Side-chain swaps in a minibinder against the NrdR ATP-cone domain

The target was the ATP-cone domain of the transcriptional repressor NrdR from Syntrophotalea carbinolica.

Target sequence: PLIIKKDARRQPFDRKKVIGGIQRACEKRPVSIATIEKIVDTLERQLQESGEREIESKIIGQAVMDALHDLDQVAYVRFASVYRQFKDINE

Starting binder sequence: STIPEQAAEYVVKVINSKDRKKVLRDLRKASKEIHNLVVQVLNDAIEDAGSLDNTEKLRELYFGF

All structures and effects described here were predicted by models, and none was checked by experiment.

1. The starting binder served as the first template. Its Val12, which lay in helix 1 against target Ser81 and Gln85, was swapped to Ile. Predicted affinity hardly moved, and the swap was dropped. Ile12 also reached target Arg84, but binder Asn16 lost its hydrogen bond to Gln85, so gain and loss may have cancelled.

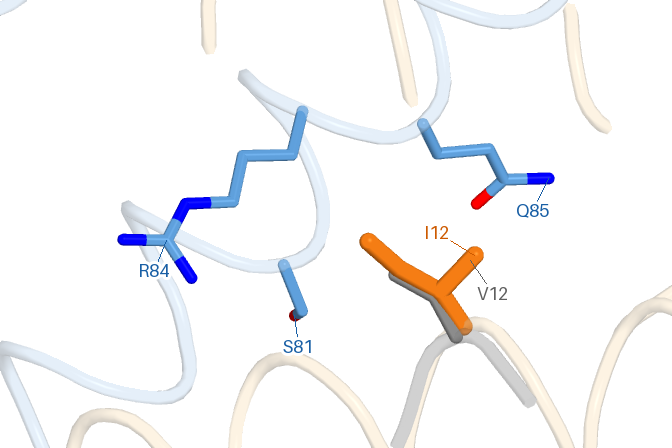
Val12 to Ile, with the old side chain gray, the new one orange, and target Ser81, Arg84 and Gln85 blue. Each close-up shows one of several predicted models, with close polar atoms joined by dashes; the text goes by what most predictions agree on, which may be fewer bonds.

2. This mutant combined Ala8 to Met in helix 1 with Phe63 to Val in the C-terminal tail. Ala8 had touched target Val77 and Ala80, and Phe63 target Val82, Tyr83 and Phe86. The pair was predicted to be tolerated, without benefit, and was not kept. Met8 extended to target Ser81 and Arg84, perhaps compensating for the smaller Val63, which met target Phe79 and Tyr83.

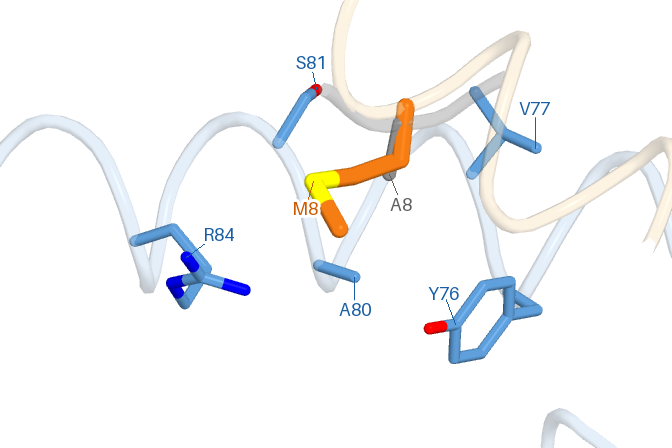
Ala8 to Met, with target Tyr76, Val77, Ala80, Ser81 and Arg84.

3. Val41 to Met altered a helix 3 residue resting against target Val77 and Arg78, while Phe63 to Asn removed the ring beside target Val82, Tyr83 and Phe86. Predicted affinity fell sharply. The mutant could not be placed reliably on the target, so contacts offered no explanation. Crowding at 41 and a polar amide on a hydrophobic patch were both plausible causes.

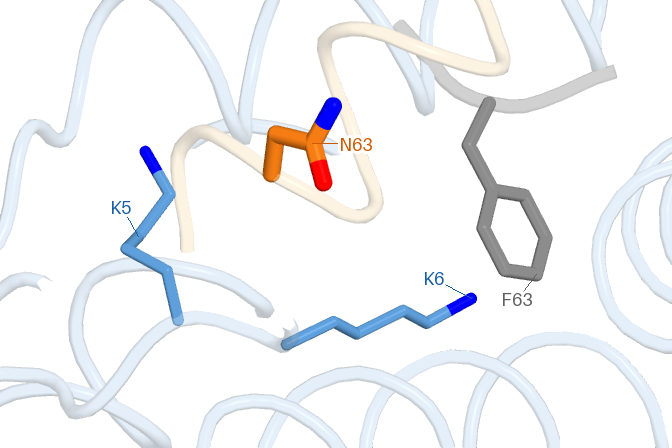
Phe63 to Asn near target Lys5 and Lys6, with the old binder overlaid on the new pose.

4. Glu5 to Gln in helix 1 came with Gly64 to Asp in the tail. Glu5 had leaned on target Tyr76, and Gly64 had only grazed target Lys17 and Arg24. Together they were predicted to improve binding slightly, and this mutant became the template. Gln5 stayed on Tyr76, while Asp64 settled against Lys17, whose positive charge probably suited a carboxylate.

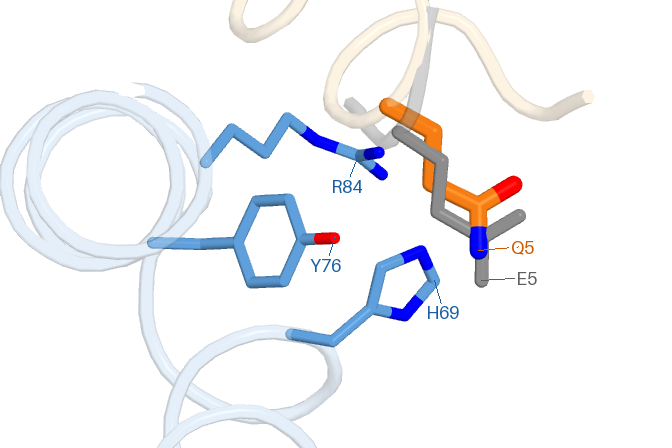
Glu5 to Gln, with target His69, Tyr76 and Arg84.

5. Gln5 to Glu restored the original residue beside target Tyr76 and left Asp64 in place. Predicted affinity was essentially unchanged, and the template kept Gln5. Glu5 made the same Tyr76 contact, suggesting that charge mattered little here and that the preceding small gain owed more to Asp64.

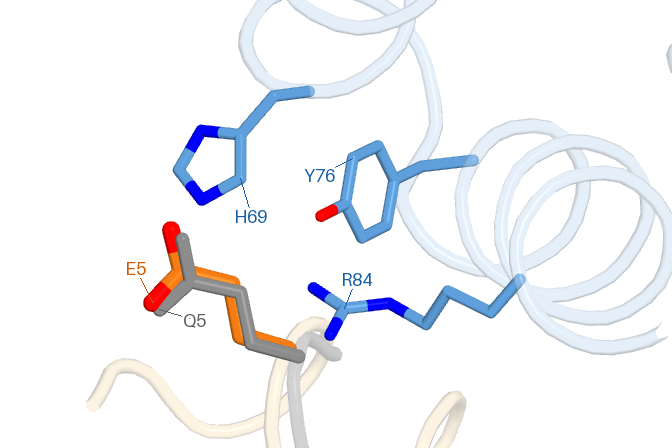
Gln5 to Glu beside target His69, Tyr76 and Arg84.

6. Thr2 to His, in the N-terminal loop, was paired with Leu37 to Ile in helix 3. Thr2 had hydrogen-bonded to target His69, and Leu37 had covered target Gln73, Val74 and Val77. The combination was predicted to be severely damaging. His2 found no lasting partner, and Ile37, which branches closer to the backbone, lost Val74. Either loss could have loosened this end of the interface.

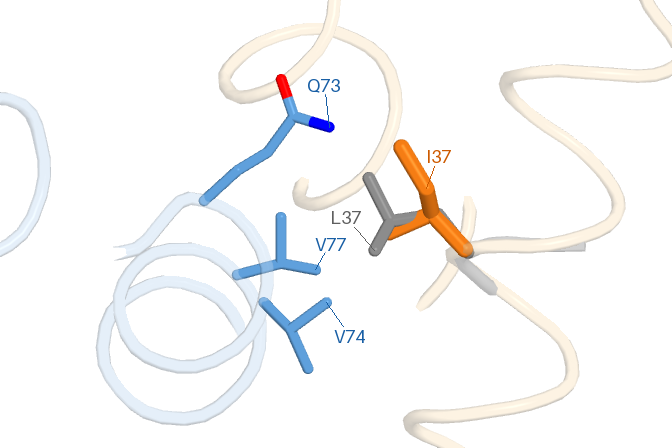
Leu37 to Ile, with target Gln73, Val74 and Val77.

7. Arg59 to Ala shortened a helix 4 side chain that lay against target Phe86. The swap was predicted to be neutral and was not adopted. Alanine still touched Phe86, so this contact apparently needed neither the length nor the charge of arginine.

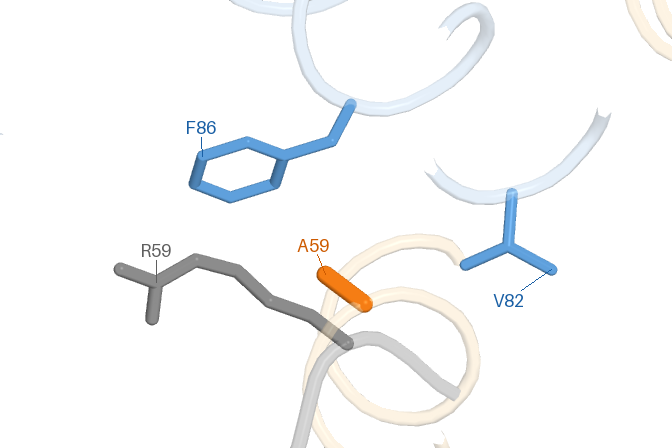
Arg59 to Ala near target Val82 and Phe86.

8. The swaps were Pro4 to Ile, early in helix 1, and Phe63 to Ile. Pro4 had nestled among target His69, Gln73 and Tyr76, and in this template Phe63 met target Phe79, Val82 and Tyr83. A steep fall in predicted affinity followed. Ile4 and binder Thr2 both lost His69, and Ile63 moved to target Lys17 and Gly21. Proline may have helped seat the N-terminus, but the two effects could not be separated.

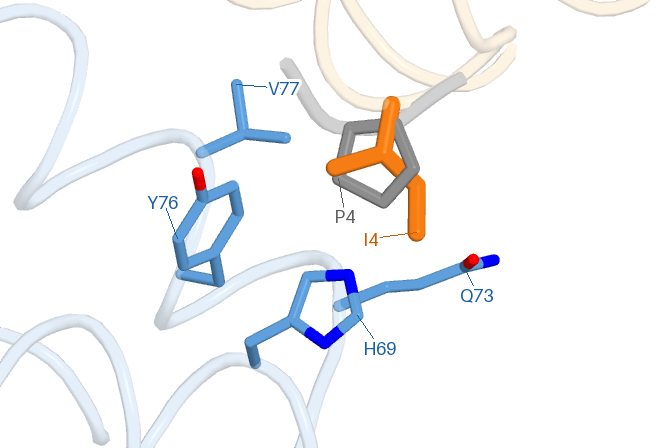
Pro4 to Ile, with target His69, Gln73, Tyr76 and Val77.

9. Gln40 to Glu, in helix 3 next to target Val74, accompanied Arg59 to Ala next to target Phe86. Predicted affinity held level, and the template stayed. Glu40 kept Val74 and added a salt bridge to target Arg29, while Ala59 kept Phe86. The new charge pair may have only repaid the cost of shedding water.

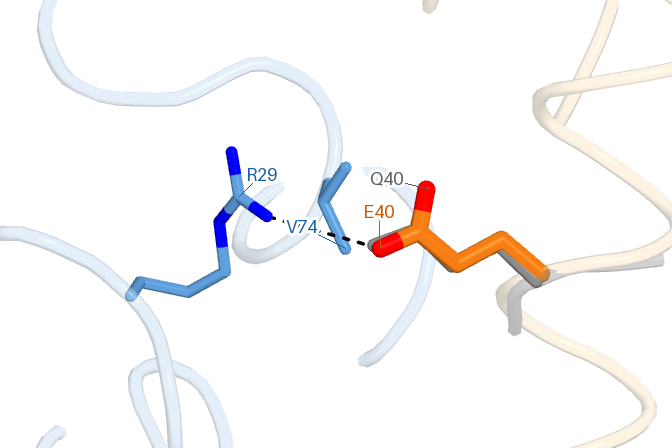
Gln40 to Glu, with target Arg29 and Val74.

10. Arg59 to Ile and Phe63 to Tyr changed the residues touching target Phe86 and the target's Phe79, Val82 and Tyr83 patch, respectively. This mutant was predicted to impair binding. Ile59 merely brushed target Val82 and Ile89, and Tyr63 left the patch for Phe86 and a hydrogen bond with target Lys6. The hydroxyl may have drawn the ring toward polar surroundings, though Ile59 could have shared the blame.

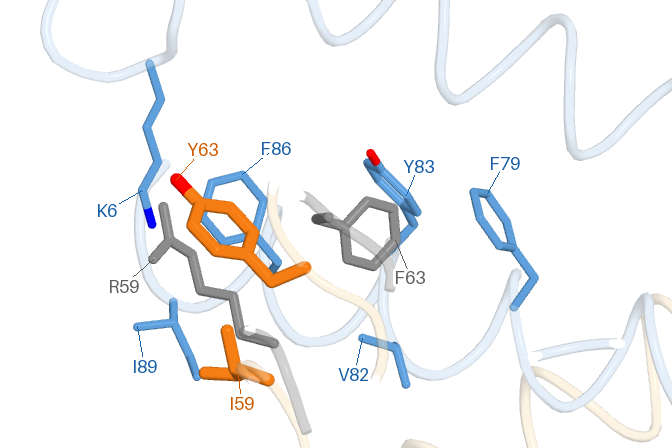
Phe63 to Tyr and Arg59 to Ile, with target Lys6, Phe79, Val82, Tyr83, Phe86 and Ile89.

11. Leu58 to Phe enlarged a helix 4 residue in marginal contact with target Val82. Predicted affinity fell slightly. The ring pressed against target Val82 and Gln85, while binder Val12 and Asn16 lost their hold on Gln85. The extra bulk probably competed with helix 1 for that surface.

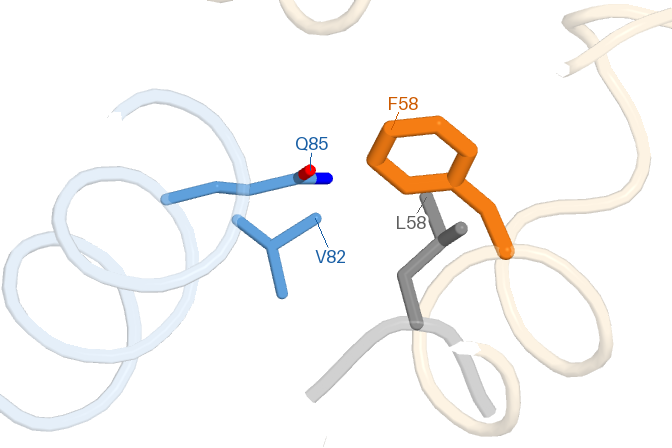
Leu58 to Phe beside target Val82 and Gln85.

12. Arg59 to Asp, beside target Phe86, was combined with Tyr62 to Val in the tail. Tyr62 had spanned target Arg24, Ala25, Arg78, Phe79 and Val82. The pair was predicted to be tolerated but no better, and was left behind. Val62 touched only target Tyr83, and Asp59 formed a salt bridge with target Lys87. That bridge and binder Leu61 reaching Val82 may have offset the missing ring.

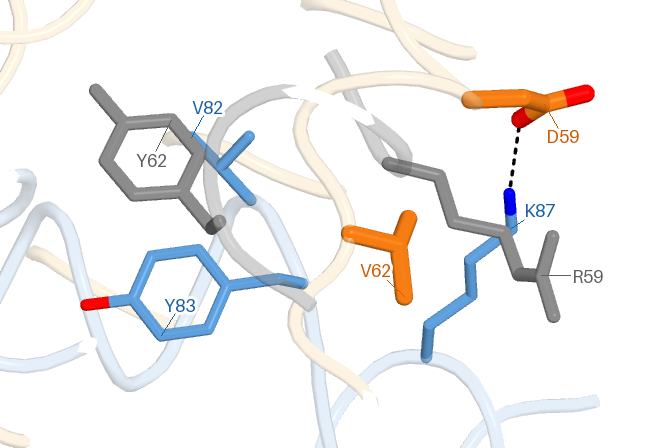
Tyr62 to Val and Arg59 to Asp near target Val82, Tyr83 and Lys87, with the old binder overlaid on the new pose.

13. Phe65 to Ile changed the binder's last residue, which had contacted target Lys17, Val18, Ile60, Gly61 and Phe79 and made a backbone hydrogen bond to target Lys5. Little changed in predicted affinity, and Phe65 stayed. Ile65 retained Lys17, Val18 and Ile60, suggesting that a smaller hydrophobic group could cover the important part of this site.

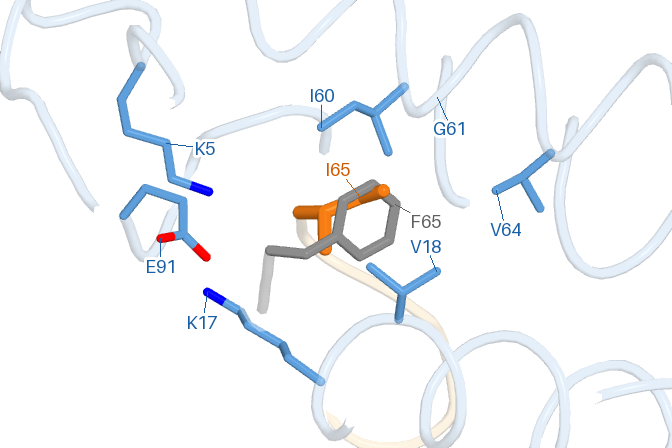
Phe65 to Ile, with target residues including Lys5, Lys17, Val18, Ile60 and Gly61.

14. Asn16 to Gln in helix 1 came with Asp48 to Gln in helix 3. Asn16 had hydrogen-bonded to target Gln85, and Asp48 had sat near the similarly charged target Glu27. The pair was predicted to be damaging. Both glutamines made only glancing contacts, and the hydrogen bond was gone. Its loss, or the loss of an acid near target Arg24 and Arg78, may have outweighed any relief from repulsion.

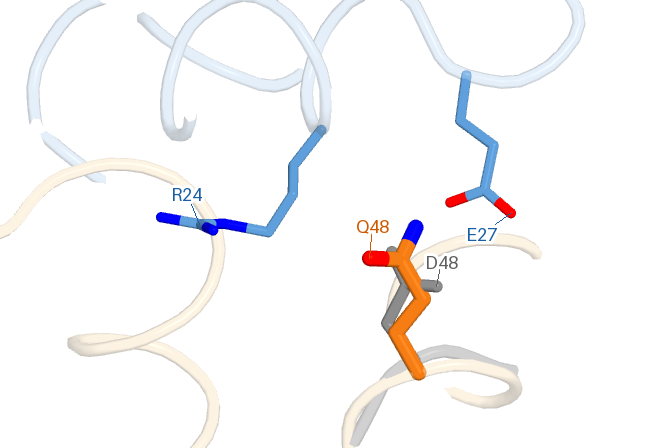
Asp48 to Gln, with target Arg24 and Glu27.

15. Asp48 to Glu lengthened the acid near target Glu27 by a methylene group. Predicted affinity rose, and the swap entered the template. The contacts did not explain this, since Glu48 remained near Glu27 and gained no partner. A longer side chain might have had more freedom to place its charge among the target's nearby arginines.

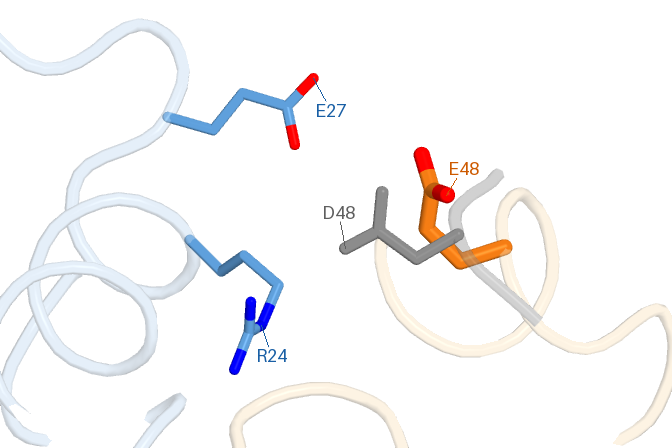
Asp48 to Glu, with target Arg24 and Glu27.

16. Arg59, now touching target Phe86 and Glu91, was swapped to Lys. The effect on predicted affinity was negligible, and the template kept arginine. Lys59 held Phe86 and traded Glu91 for a backbone hydrogen bond to target Lys87, again pointing to a permissive position.

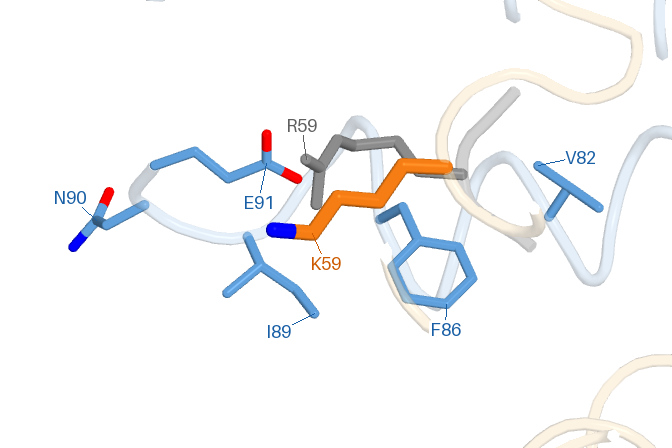
Arg59 to Lys, with target Val82, Phe86, Ile89, Asn90 and Glu91.

17. Ala45 to Phe, at a helix 3 position lacking any stable target contact, was joined by Arg59 to Lys beside target Phe86 and Glu91. The mutant was predicted to be advantageous, and both swaps were carried forward. Phe45 reached target Arg78 and Val82, while Lys59 kept arginine's partners. Because Lys59 alone had been neutral, the gain probably came from the ring covering surface beyond alanine's reach.

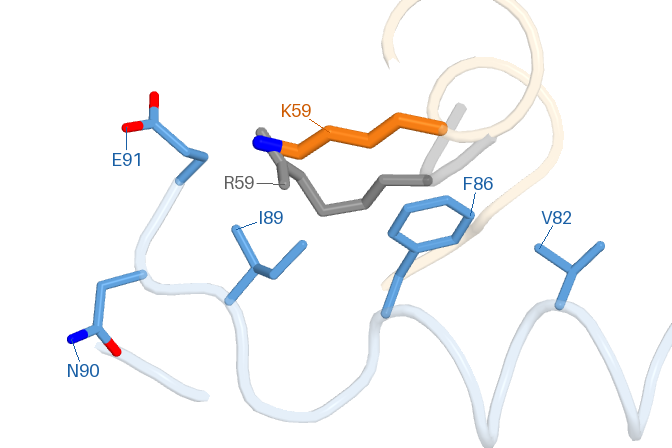
Arg59 to Lys in this double mutant, near target Val82, Phe86, Ile89, Asn90 and Glu91.

18. Lys59 to Arg, beside target Phe86 and Glu91, was paired with Tyr62 to Trp. In this template Tyr62 lay against target Val82, Tyr83, Phe86 and Lys87. Predicted affinity fell. Trp62 occupied tyrosine's earlier site around target Arg24 and Arg78, Arg59 approached the positive target Lys6, and binder Thr55 and Leu58 lost Phe86. Since Arg and Lys had been interchangeable before, the bulkier ring was the likelier cause.

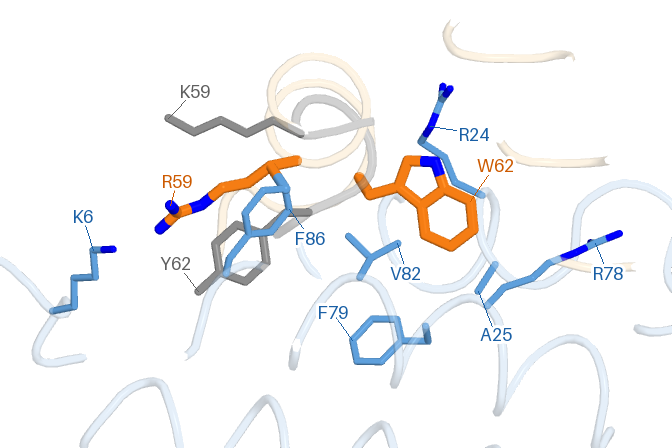
Tyr62 to Trp and Lys59 to Arg, with target residues including Lys6, Arg24, Arg78, Val82 and Phe86.

19. Gln5 to Glu, next to target Tyr76, was combined with Leu37 to Ile, where leucine covered target Gln73, Val74 and Val77. These swaps were predicted to impair binding. Glu5 kept Tyr76 and gained a backbone hydrogen bond to target Arg84, but Ile37 again lost Val74. With Glu5 neutral in mutant 5, isoleucine's shape was the more probable problem.

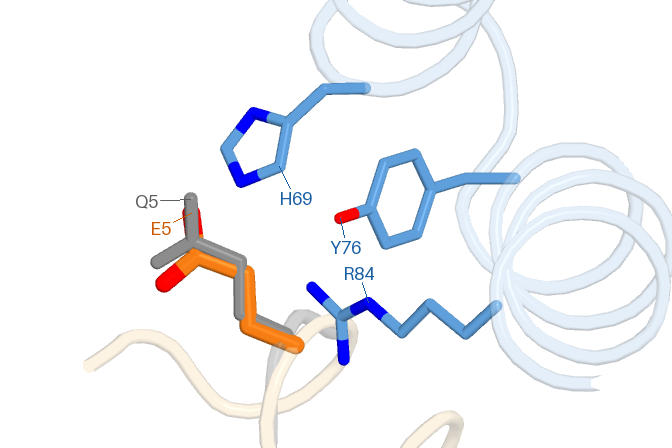
Gln5 to Glu in this double mutant, with target His69, Tyr76 and Arg84.

The best design was mutant 17, carrying Glu5 to Gln, Ala45 to Phe, Asp48 to Glu, Arg59 to Lys and Gly64 to Asp. Its predicted binding was far better than that of the starting binder, and its interface was modelled with confidence.

Final binder sequence: STIPQQAAEYVVKVINSKDRKKVLRDLRKASKEIHNLVVQVLNDFIEEAGSLDNTEKLKELYFDF

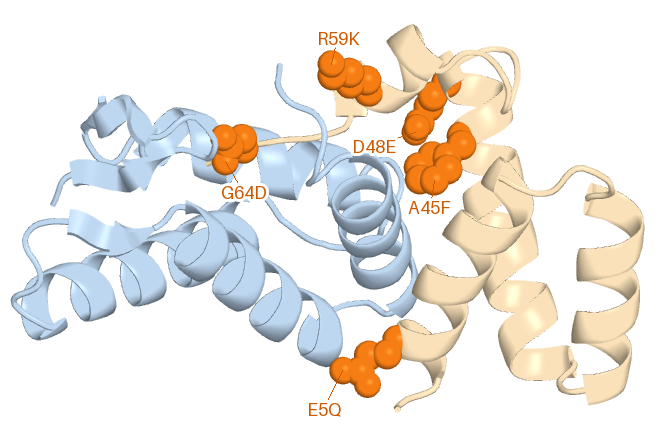
The final complex, with the target pale blue, the binder pale orange and side chains that differ from the start as orange spheres.

The predictions favored a largely hydrophobic face along the target stretch from Gln73 to Phe86, supplied by binder Pro4, Ala7, Ala8, Val11, Val12, Leu37, Val41 and Leu58 and extended by an aromatic ring at 45. At its edges, binder Thr2 and Asn16 hydrogen-bonded to target His69 and Gln85. Acids appeared to suit the target's basic residues: in the final model, binder Asp44 and Glu48 paired with target Arg78, binder Glu47 paired with target Lys28, and binder Asp64 hydrogen-bonded to target Lys5, Lys6, Lys17 and Ser57, mostly through backbone atoms. Binder position 65 accepted either Phe or Ile against target Val18 and Ile60, while positions 5 and 59 were forgiving.

The predictions disfavored Phe at binder position 58 slightly, and probably Ile at 37 and Trp at 62. Swaps at binder Thr2, Pro4, Asn16 and Val41, Gln at 48, and Asn, Ile or Tyr at 63 also warranted caution, although each appeared only alongside a second swap.